# Nanobody substitutions against a bacterial anti-sigma factor antagonist

The target is a bacterial anti-sigma factor antagonist: MQMRSFWDQDVYVIELAGKLMGGPDSEGFHSQVKEAVQRGGRNVIVDLRGVDWLNSWGVGLLVSAYTTIKNSGGQLALVGCSPKVMTVFKMTRFDSVFIFADSVTGAVSKF

The starting nanobody, numbered sequentially along its chain: EVQLVESGGGLVQAGGSLRLSCVASGINIYTNIIAWYRQPPGNERDWVATIAHPVTLYADSVKGRFTVSRDNAKNTLYLQMNSLEPEDTATYYCWDHQLKIWGQGTLVTVSS

Structure prediction before any mutation:
Amino acid sequence: MQMRSFWDQDVYVIELAGKLMGGPDSEGFHSQVKEAVQRGGRNVIVDLRGVDWLNSWGVGLLVSAYTTIKNSGGQLALVGCSPKVMTVFKMTRFDSVFIFADSVTGAVSKF
Amino acid sequence: EVQLVESGGGLVQAGGSLRLSCVASGINIYTNIIAWYRQPPGNERDWVATIAHPVTLYADSVKGRFTVSRDNAKNTLYLQMNSLEPEDTATYYCWDHQLKIWGQGTLVTVSS
Repeated sequence: MQMRSFWDQDVYVIELAGKLMGGPDSEGFHSQVKEAVQRGGRNVIVDLRGVDWLNSWGVGLLVSAYTTIKNSGGQLALVGCSPKVMTVFKMTRFDSVFIFADSVTGAVSKF
Repeated sequence: EVQLVESGGGLVQAGGSLRLSCVASGINIYTNIIAWYRQPPGNERDWVATIAHPVTLYADSVKGRFTVSRDNAKNTLYLQMNSLEPEDTATYYCWDHQLKIWGQGTLVTVSS
């Protein structure tokens, strides 16, 4: 899984690409989330447009990010979920937890 | 060997309480997405609750009456069921979403 993060105006974006399945990439992802909070990122977007596979361990990572950001007083949105990725959120019932949007602009409007 | 074993079922009067346990062996379930389901007699399994620590989600039919908790030292998930109704009569199962395994189930009977 590839990751990069950057500011887009008032939001901190964490862009993911590849497979989000937990395992070795978990520590790197947690570090990016922690950095977002440390830099004062109140509105955080995880960009999933490049993610072609997500399993239940991957959902667990995103729940951890949600919790970390919410505990700091912030908000998390997920953008660009494919139908396949969305099915996994529905199967685990976490489709009701996250803010979802098709684009960064769409996510910003929901903050 | 990885197993989930439910216990704590029994006969209880309407309005009463029970606490179910789901004990995991062979794996630490702290980071897993675990759900409680129930199967009423002659019916399909219905979703009851899901936990991905610390977030817990509940079905509308049990919200406010049922509470999920865990004891990490015992690798155990609990379902506290209060204000039980005859409609809560079912076999209760725990399910691990990552490992795709069911427990054996524990029967709860709520008499009027």

All structures and binding outcomes here are computed predictions, and none has been measured.

1. Is p.Leu57Thr likely to make the binder stickier? Leu57, in the binder's CDR2, rests against the target's Arg93, Phe94 and Val97. No, likely far less sticky, so the starting design remains the template on which candidates are built. No reliable binding pose emerges. Threonine is shorter and more polar, and probably covers this largely hydrophobic patch poorly.

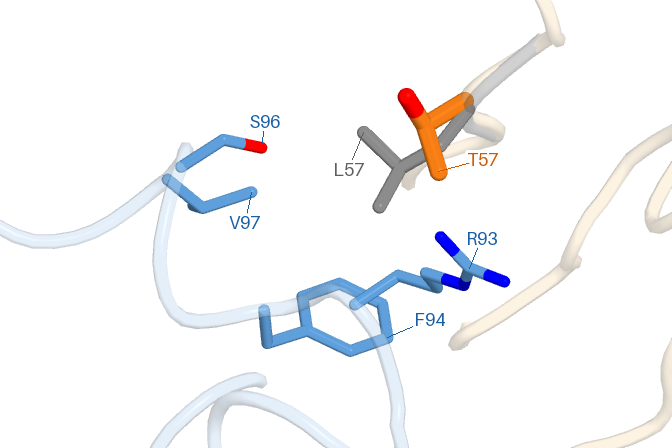
Binder p.Leu57Thr overlaid on the template's pose near target Arg93, Phe94 and Val97, with the old side chain gray, the new one orange and target residues blue. The close-ups each come from a single predicted structure, whose polar contacts are dashed; the text counts only contacts that most of the models share.

2. Is the pair p.Ile33Pro and p.Leu57Val enhancing, neutral or detrimental? Ile33, in CDR1, touches the target's Val59 and Thr92, while Leu57 covers the Phe94 patch. Strongly detrimental to predicted affinity, and the template stays. The model cannot place this candidate with confidence. Both substitutions shorten a hydrophobic side chain, and proline also constrains the backbone, so either could be responsible.

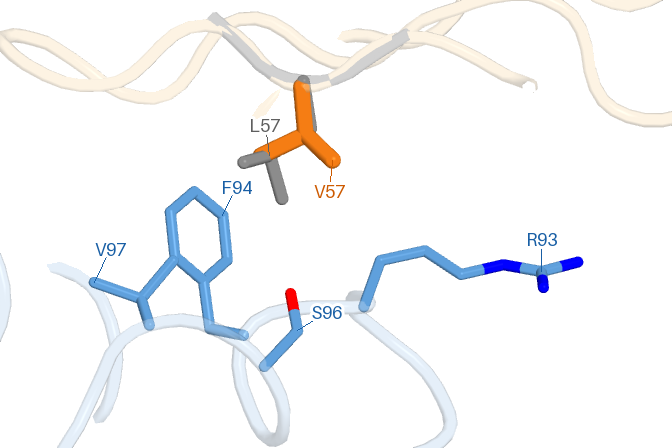
Binder p.Leu57Val overlaid on the template's pose near target Arg93, Phe94 and Val97.

3. Would leaving out the CDR2 pair p.Ala52Leu and p.Pro54Asp mean missing a better binder? Ala52 meets the target's Val63 and Phe94, and Pro54 meets its Thr67. Yes, it is predicted to bind better, and this candidate becomes the template. Leu52 keeps both of alanine's partners, Asp54 makes no stable contact, and the binder's Ile33 and Thr50 now reach Phe94. Tighter hydrophobic packing is a plausible reason, but neither substitution can be credited alone.

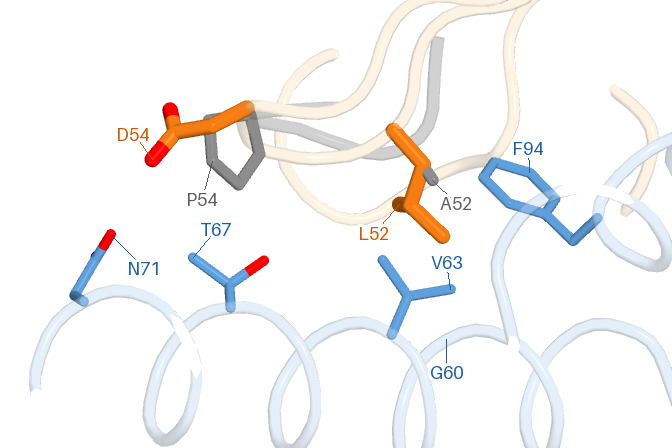
Binder p.Ala52Leu and p.Pro54Asp with target Val63, Thr67 and Phe94.

4. Is p.Asn32Ile likely to strengthen binding? Asn32, in CDR1, only grazes the target's Trp57. No, binding is likely weaker, and Asn32 stays. Ile32 finds no lasting partner, although the binder's Leu52 gains the target's Val59 and Gly60, and its Gln98 hydrogen-bonds to the backbone of target Ser56. These contacts do not explain the decline.

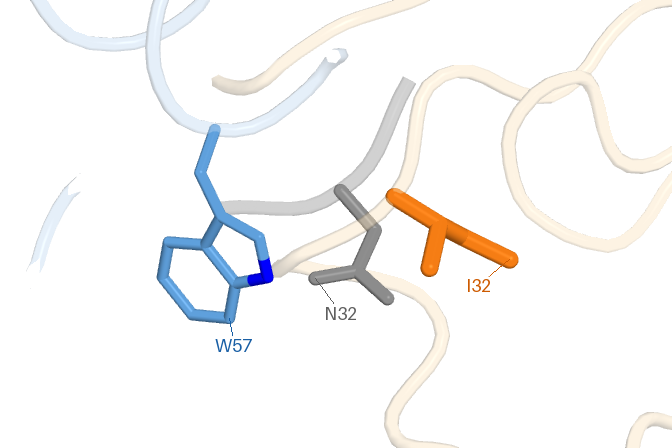
Binder p.Asn32Ile beside target Trp57.

5. How should we classify p.Leu57Phe, which puts a ring where leucine meets the target's Arg93, Phe94 and Val97? Detrimental, by prediction, so leucine stays. Phe57 touches the same residues, but the binder's nearby Val55 trades target Phe94 for Val97. The ring may be bulky enough to disturb the packing around it.

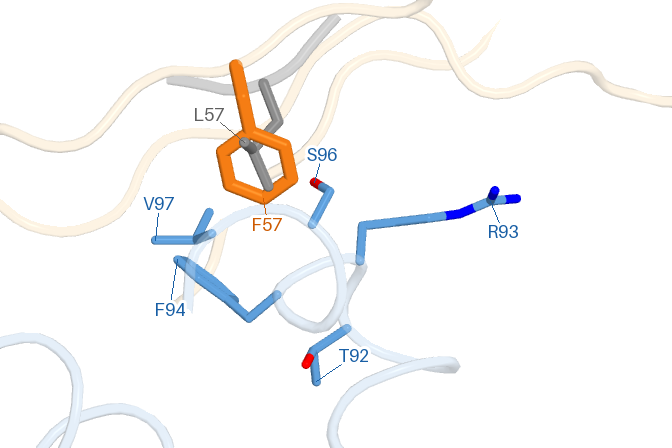
Binder p.Leu57Phe with target Arg93, Phe94 and Val97.

6. Would skipping p.Leu52Tyr cost us a better binder? The template's Leu52 lies against the target's Val63 and Phe94. No, predicted binding is about the same, and the template is unchanged. Tyr52 keeps both contacts and adds the target's Gly60. There seems to be room for this ring, but little reward for filling it.

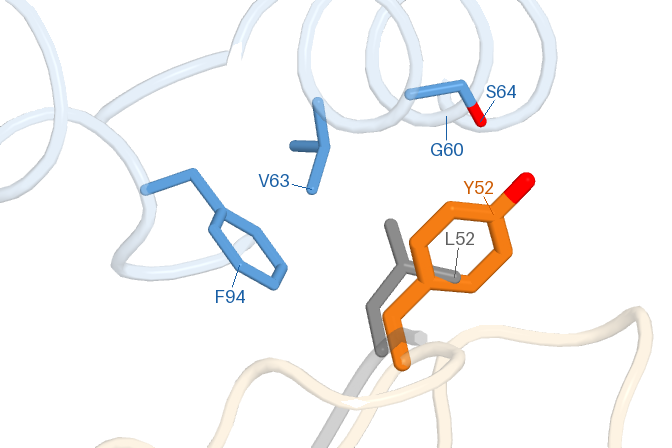
Binder p.Leu52Tyr with target Gly60, Val63 and Phe94.

7. Is p.Leu57Ile likely to make the binder stickier? It swaps the leucine touching the target's Arg93, Phe94 and Val97 for its isomer. No, likely unchanged, and Leu57 is retained. Ile57 lets go of Arg93 but holds Phe94 and Val97. This suggests that an aliphatic side chain of this size against the hydrophobic pair is what counts.

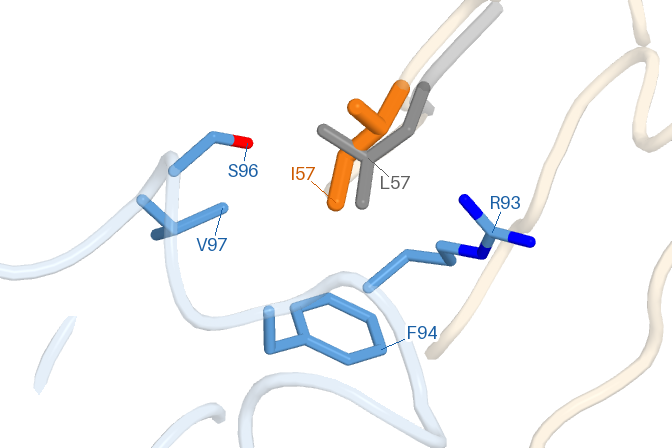
Binder p.Leu57Ile with target Arg93, Phe94 and Val97.

8. Are p.Ile33Phe and p.Leu57Tyr together enhancing, neutral or detrimental? Ile33 now nestles among the target's Ser56, Val59, Thr92 and Phe94, and Leu57 spans Arg93, Phe94 and Val97. Heavily detrimental in the model, and neither is adopted. No trustworthy pose is found. The rings may crowd Phe94, which would fit the earlier decline with Phe57, but their separate effects are unknown.

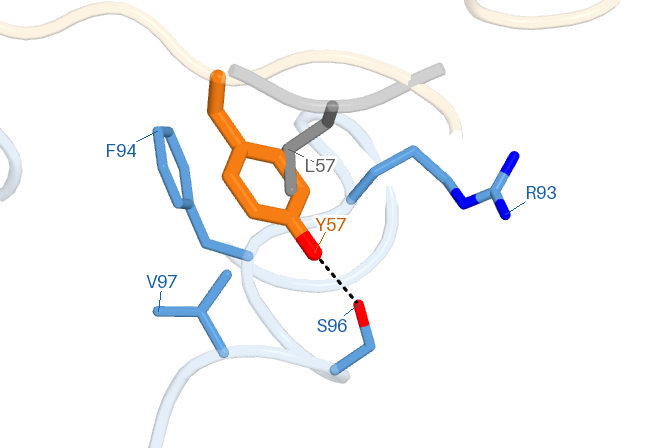
Binder p.Leu57Tyr with target Arg93, Phe94 and Val97.

9. If we passed over p.Leu52Phe with p.His97Gly, would we miss a better binder? Leu52 contacts the target's Val63 and Phe94, and His97, in CDR3, leans on its Thr92. No, predicted binding falls steeply, and the template stands. Phe52 keeps leucine's partners and adds Gly60. Gly97 loses Thr92 and only brushes target Met91, which the binder's Lys100 now touches. Since tyrosine is tolerated at 52, losing histidine is the likelier cause, though this candidate cannot prove it.

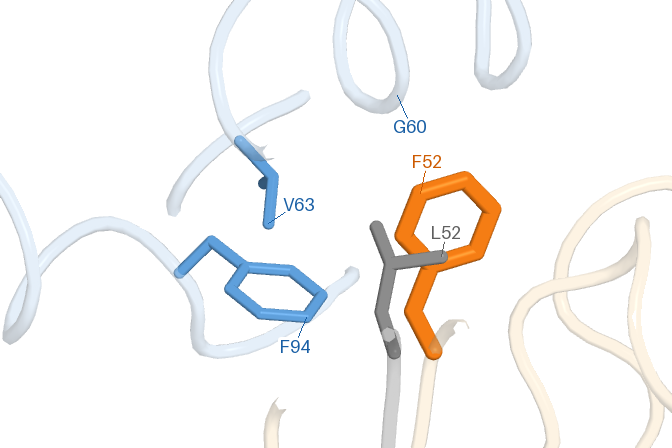
Binder p.Leu52Phe with target Gly60, Val63 and Phe94.

10. Is p.Thr50Ala likely to tighten binding? Thr50, in CDR2, sits against the target's Phe94. No, binding is likely unchanged, and threonine remains. Ala50 scarcely reaches Phe94, so threonine's contact there probably contributes little.

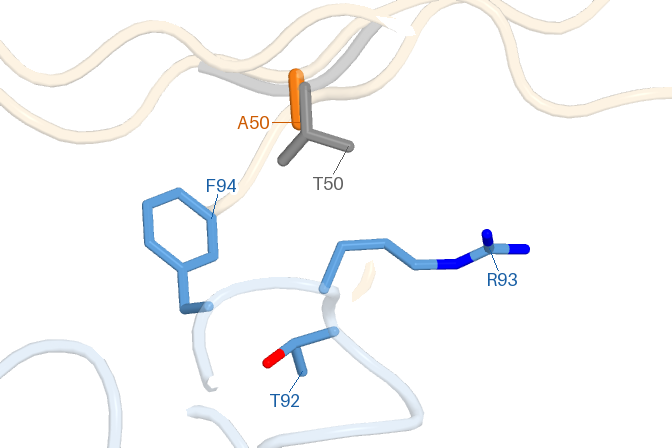
Binder p.Thr50Ala near target Thr92, Arg93 and Phe94.

11. Is p.Gln98Asn enhancing, neutral or detrimental? Gln98, in CDR3, lies against the target's Ser56 and Trp57. Enhancing, according to the prediction, and Asn98 joins Leu52 and Asp54 in the template. Asparagine touches the same residues, so the contacts alone do not explain the gain. Perhaps its shorter side chain seats a polar amide more comfortably against this helix.

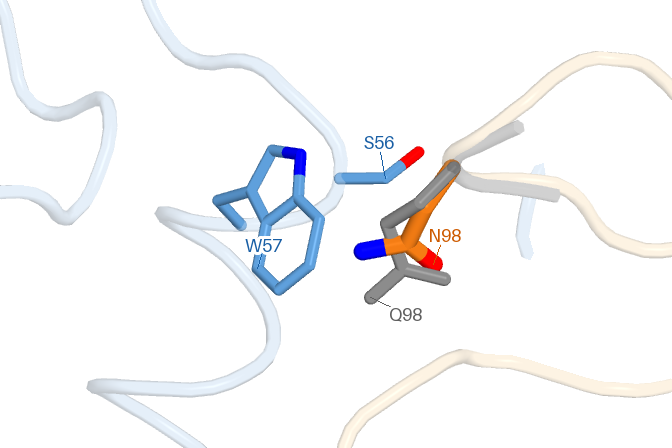
Binder p.Gln98Asn with target Ser56 and Trp57.

12. Would omitting p.Val55Tyr mean missing a better binder? Val55, in CDR2, touches the target's Val63 and Phe94. No, it is expected to bind about the same, so valine stays. Tyr55 keeps those partners, adds target Tyr66 and hydrogen-bonds to target Thr67. Meanwhile the binder's Ile33 and Thr50 lose Phe94, and its His53 loses a hydrogen bond to target Ser64. The gains and losses may cancel.

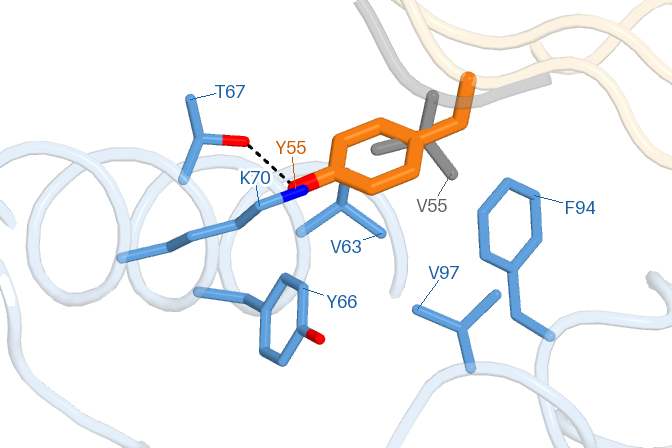
Binder p.Val55Tyr with target Val63, Tyr66, Thr67 and Phe94.

13. Is p.Asn98Leu likely to make the binder stickier? Asn98 rests on the target's Ser56 and Trp57. No, likely much less sticky, and asparagine is kept. Leu98 packs against neither, making only a hydrogen bond from its backbone to Ser56, and the bond from His53 to target Ser64 disappears. Even beside a tryptophan, this spot appears to prefer a compact amide to a hydrophobic group of similar size.

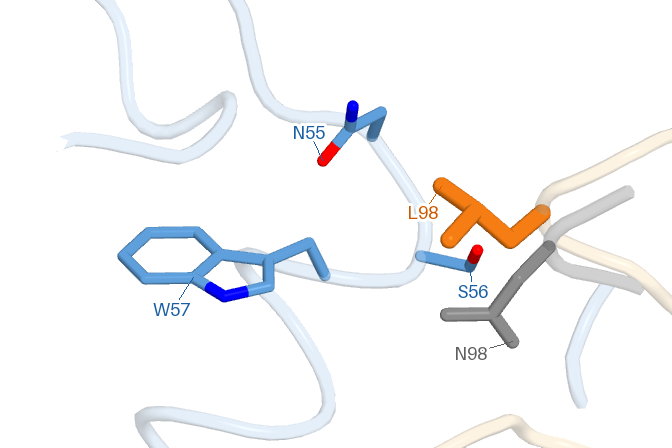
Binder p.Asn98Leu with target Asn55, Ser56 and Trp57.

14. How should we classify p.Ile33Lys, at the isoleucine surrounded by the target's Ser56, Val59, Thr92 and Phe94? Severely detrimental to predicted affinity, so Ile33 stays. The candidate has no dependable pose. Lysine would probably bury a positive charge among uncharged, partly hydrophobic neighbours, with nothing to compensate for the water it sheds.

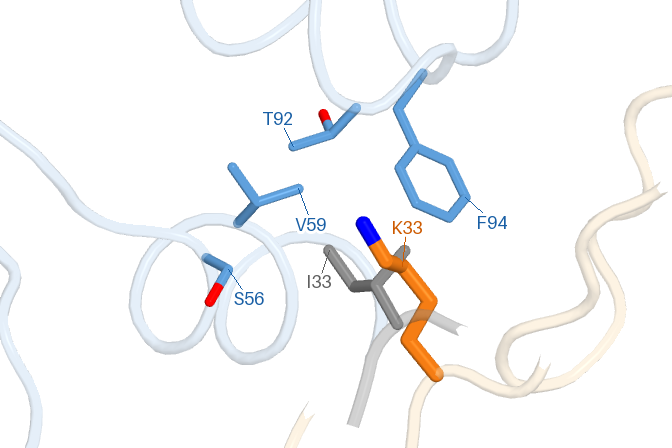
Binder p.Ile33Lys with target Ser56, Val59, Thr92 and Phe94.

15. Would dropping p.Leu52Trp lose us a better binder? It replaces the leucine on the target's Val63 and Phe94 with the largest side chain available. No, predicted binding declines, and Leu52 stays. Trp52 keeps those contacts and spreads onto the target's Gly60 and Ser64, while His53 loses its hydrogen bond to Ser64. A site that accepts tyrosine's single ring may be too tight for a double one.

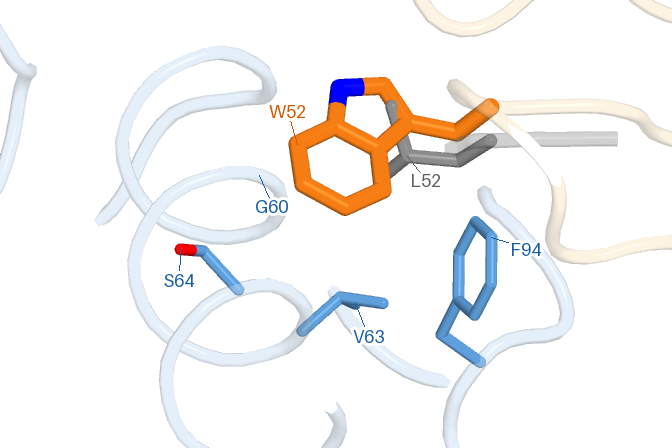
Binder p.Leu52Trp with target Gly60, Val63, Ser64 and Phe94.

16. Is p.Leu57Asp likely to improve binding? Leu57 still lies across the target's Arg93, Phe94 and Val97. No, binding is likely far weaker, and the template is kept. Asp57 hydrogen-bonds to target Ser96 but gives up leucine's packing and forms no salt bridge with Arg93. The binder's Val55 picks up Val97, and His53 loses its bond to Ser64. As with threonine, a short polar group seems a poor replacement for hydrophobic cover.

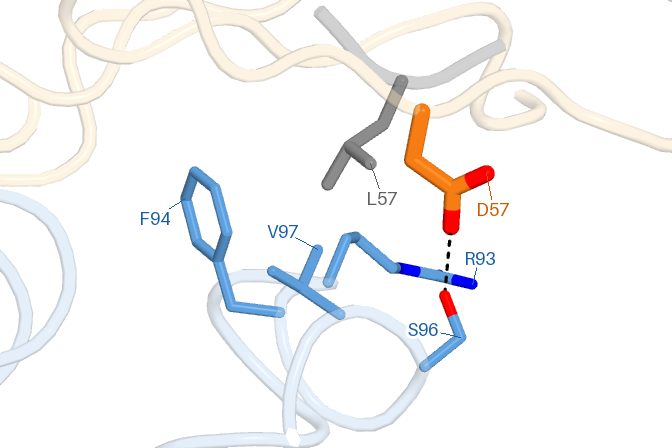
Binder p.Leu57Asp with target Arg93, Phe94, Ser96 and Val97.

17. Is p.Thr50Val enhancing, neutral or detrimental? It replaces a hydroxyl with a methyl on the threonine that touches the target's Phe94. Sharply detrimental, by prediction, so Thr50 stays. Val50 still meets Phe94, but the binder shifts its pose and His53 loses the hydrogen bond to target Ser64. Alanine is tolerated here, so the missing hydroxyl is unlikely to be the whole explanation. The extra methyl may simply fit poorly.

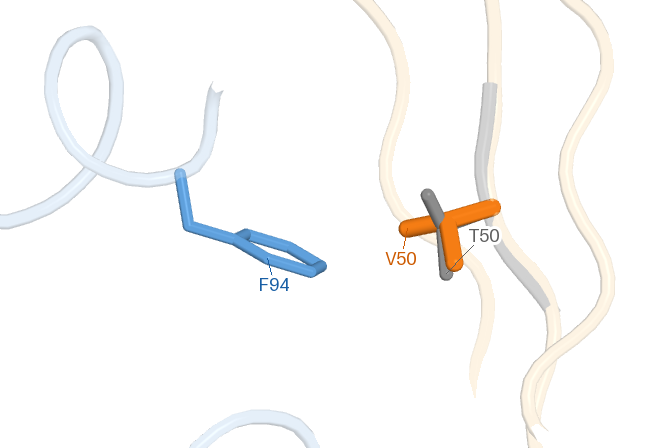
Binder p.Thr50Val beside target Phe94, with the template overlaid on the new pose.

The best design overall is candidate 11, carrying p.Ala52Leu, p.Pro54Asp and p.Gln98Asn. It has a confidently modelled interface and is predicted to bind far better than the starting nanobody.

Its sequence is: EVQLVESGGGLVQAGGSLRLSCVASGINIYTNIIAWYRQPPGNERDWVATILHDVTLYADSVKGRFTVSRDNAKNTLYLQMNSLEPEDTATYYCWDHNLKIWGQGTLVTVSS

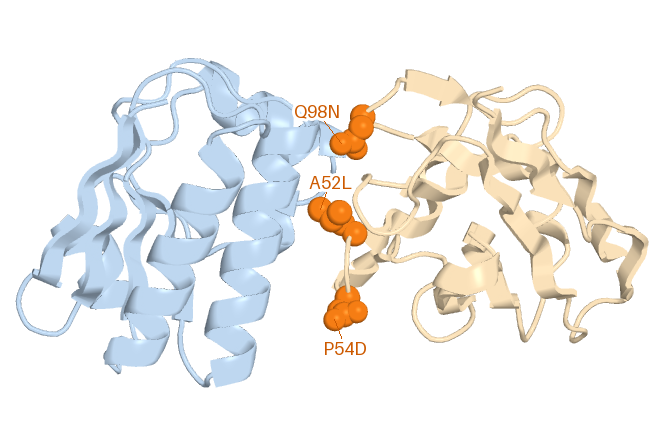
The whole final complex, with the target pale blue, the binder pale orange and side chains that differ from the start as orange spheres.

What, then, does this target want? The predictions favor medium-sized hydrophobic side chains around its Phe94 and the helical residues Val59, Val63 and Val97. On the binder, that means isoleucine at 33, leucine or tyrosine at 52, valine or tyrosine at 55, and leucine or isoleucine at 57, with threonine or alanine at 50. The alternatives are only tolerated one at a time, and their combinations are untested. Leu52 arrives with Asp54, so the modelled gain belongs to that pair.

Around this core, the favored design sets framework Trp47 against the target's Arg93 and hydrogen-bonds His53 to its Ser64. His97 rests on target Thr92 and forms hydrogen bonds involving the backbone with Ser56 and Met91. At 98, facing target Ser56 and Trp57, the predictions prefer asparagine to glutamine or leucine.

They disfavor lysine at binder position 33, short polar residues or phenylalanine at 57, tryptophan at 52, valine at 50 and isoleucine at 32. Larger side chains often reach more of this target, yet those extra contacts do not by themselves improve predicted binding.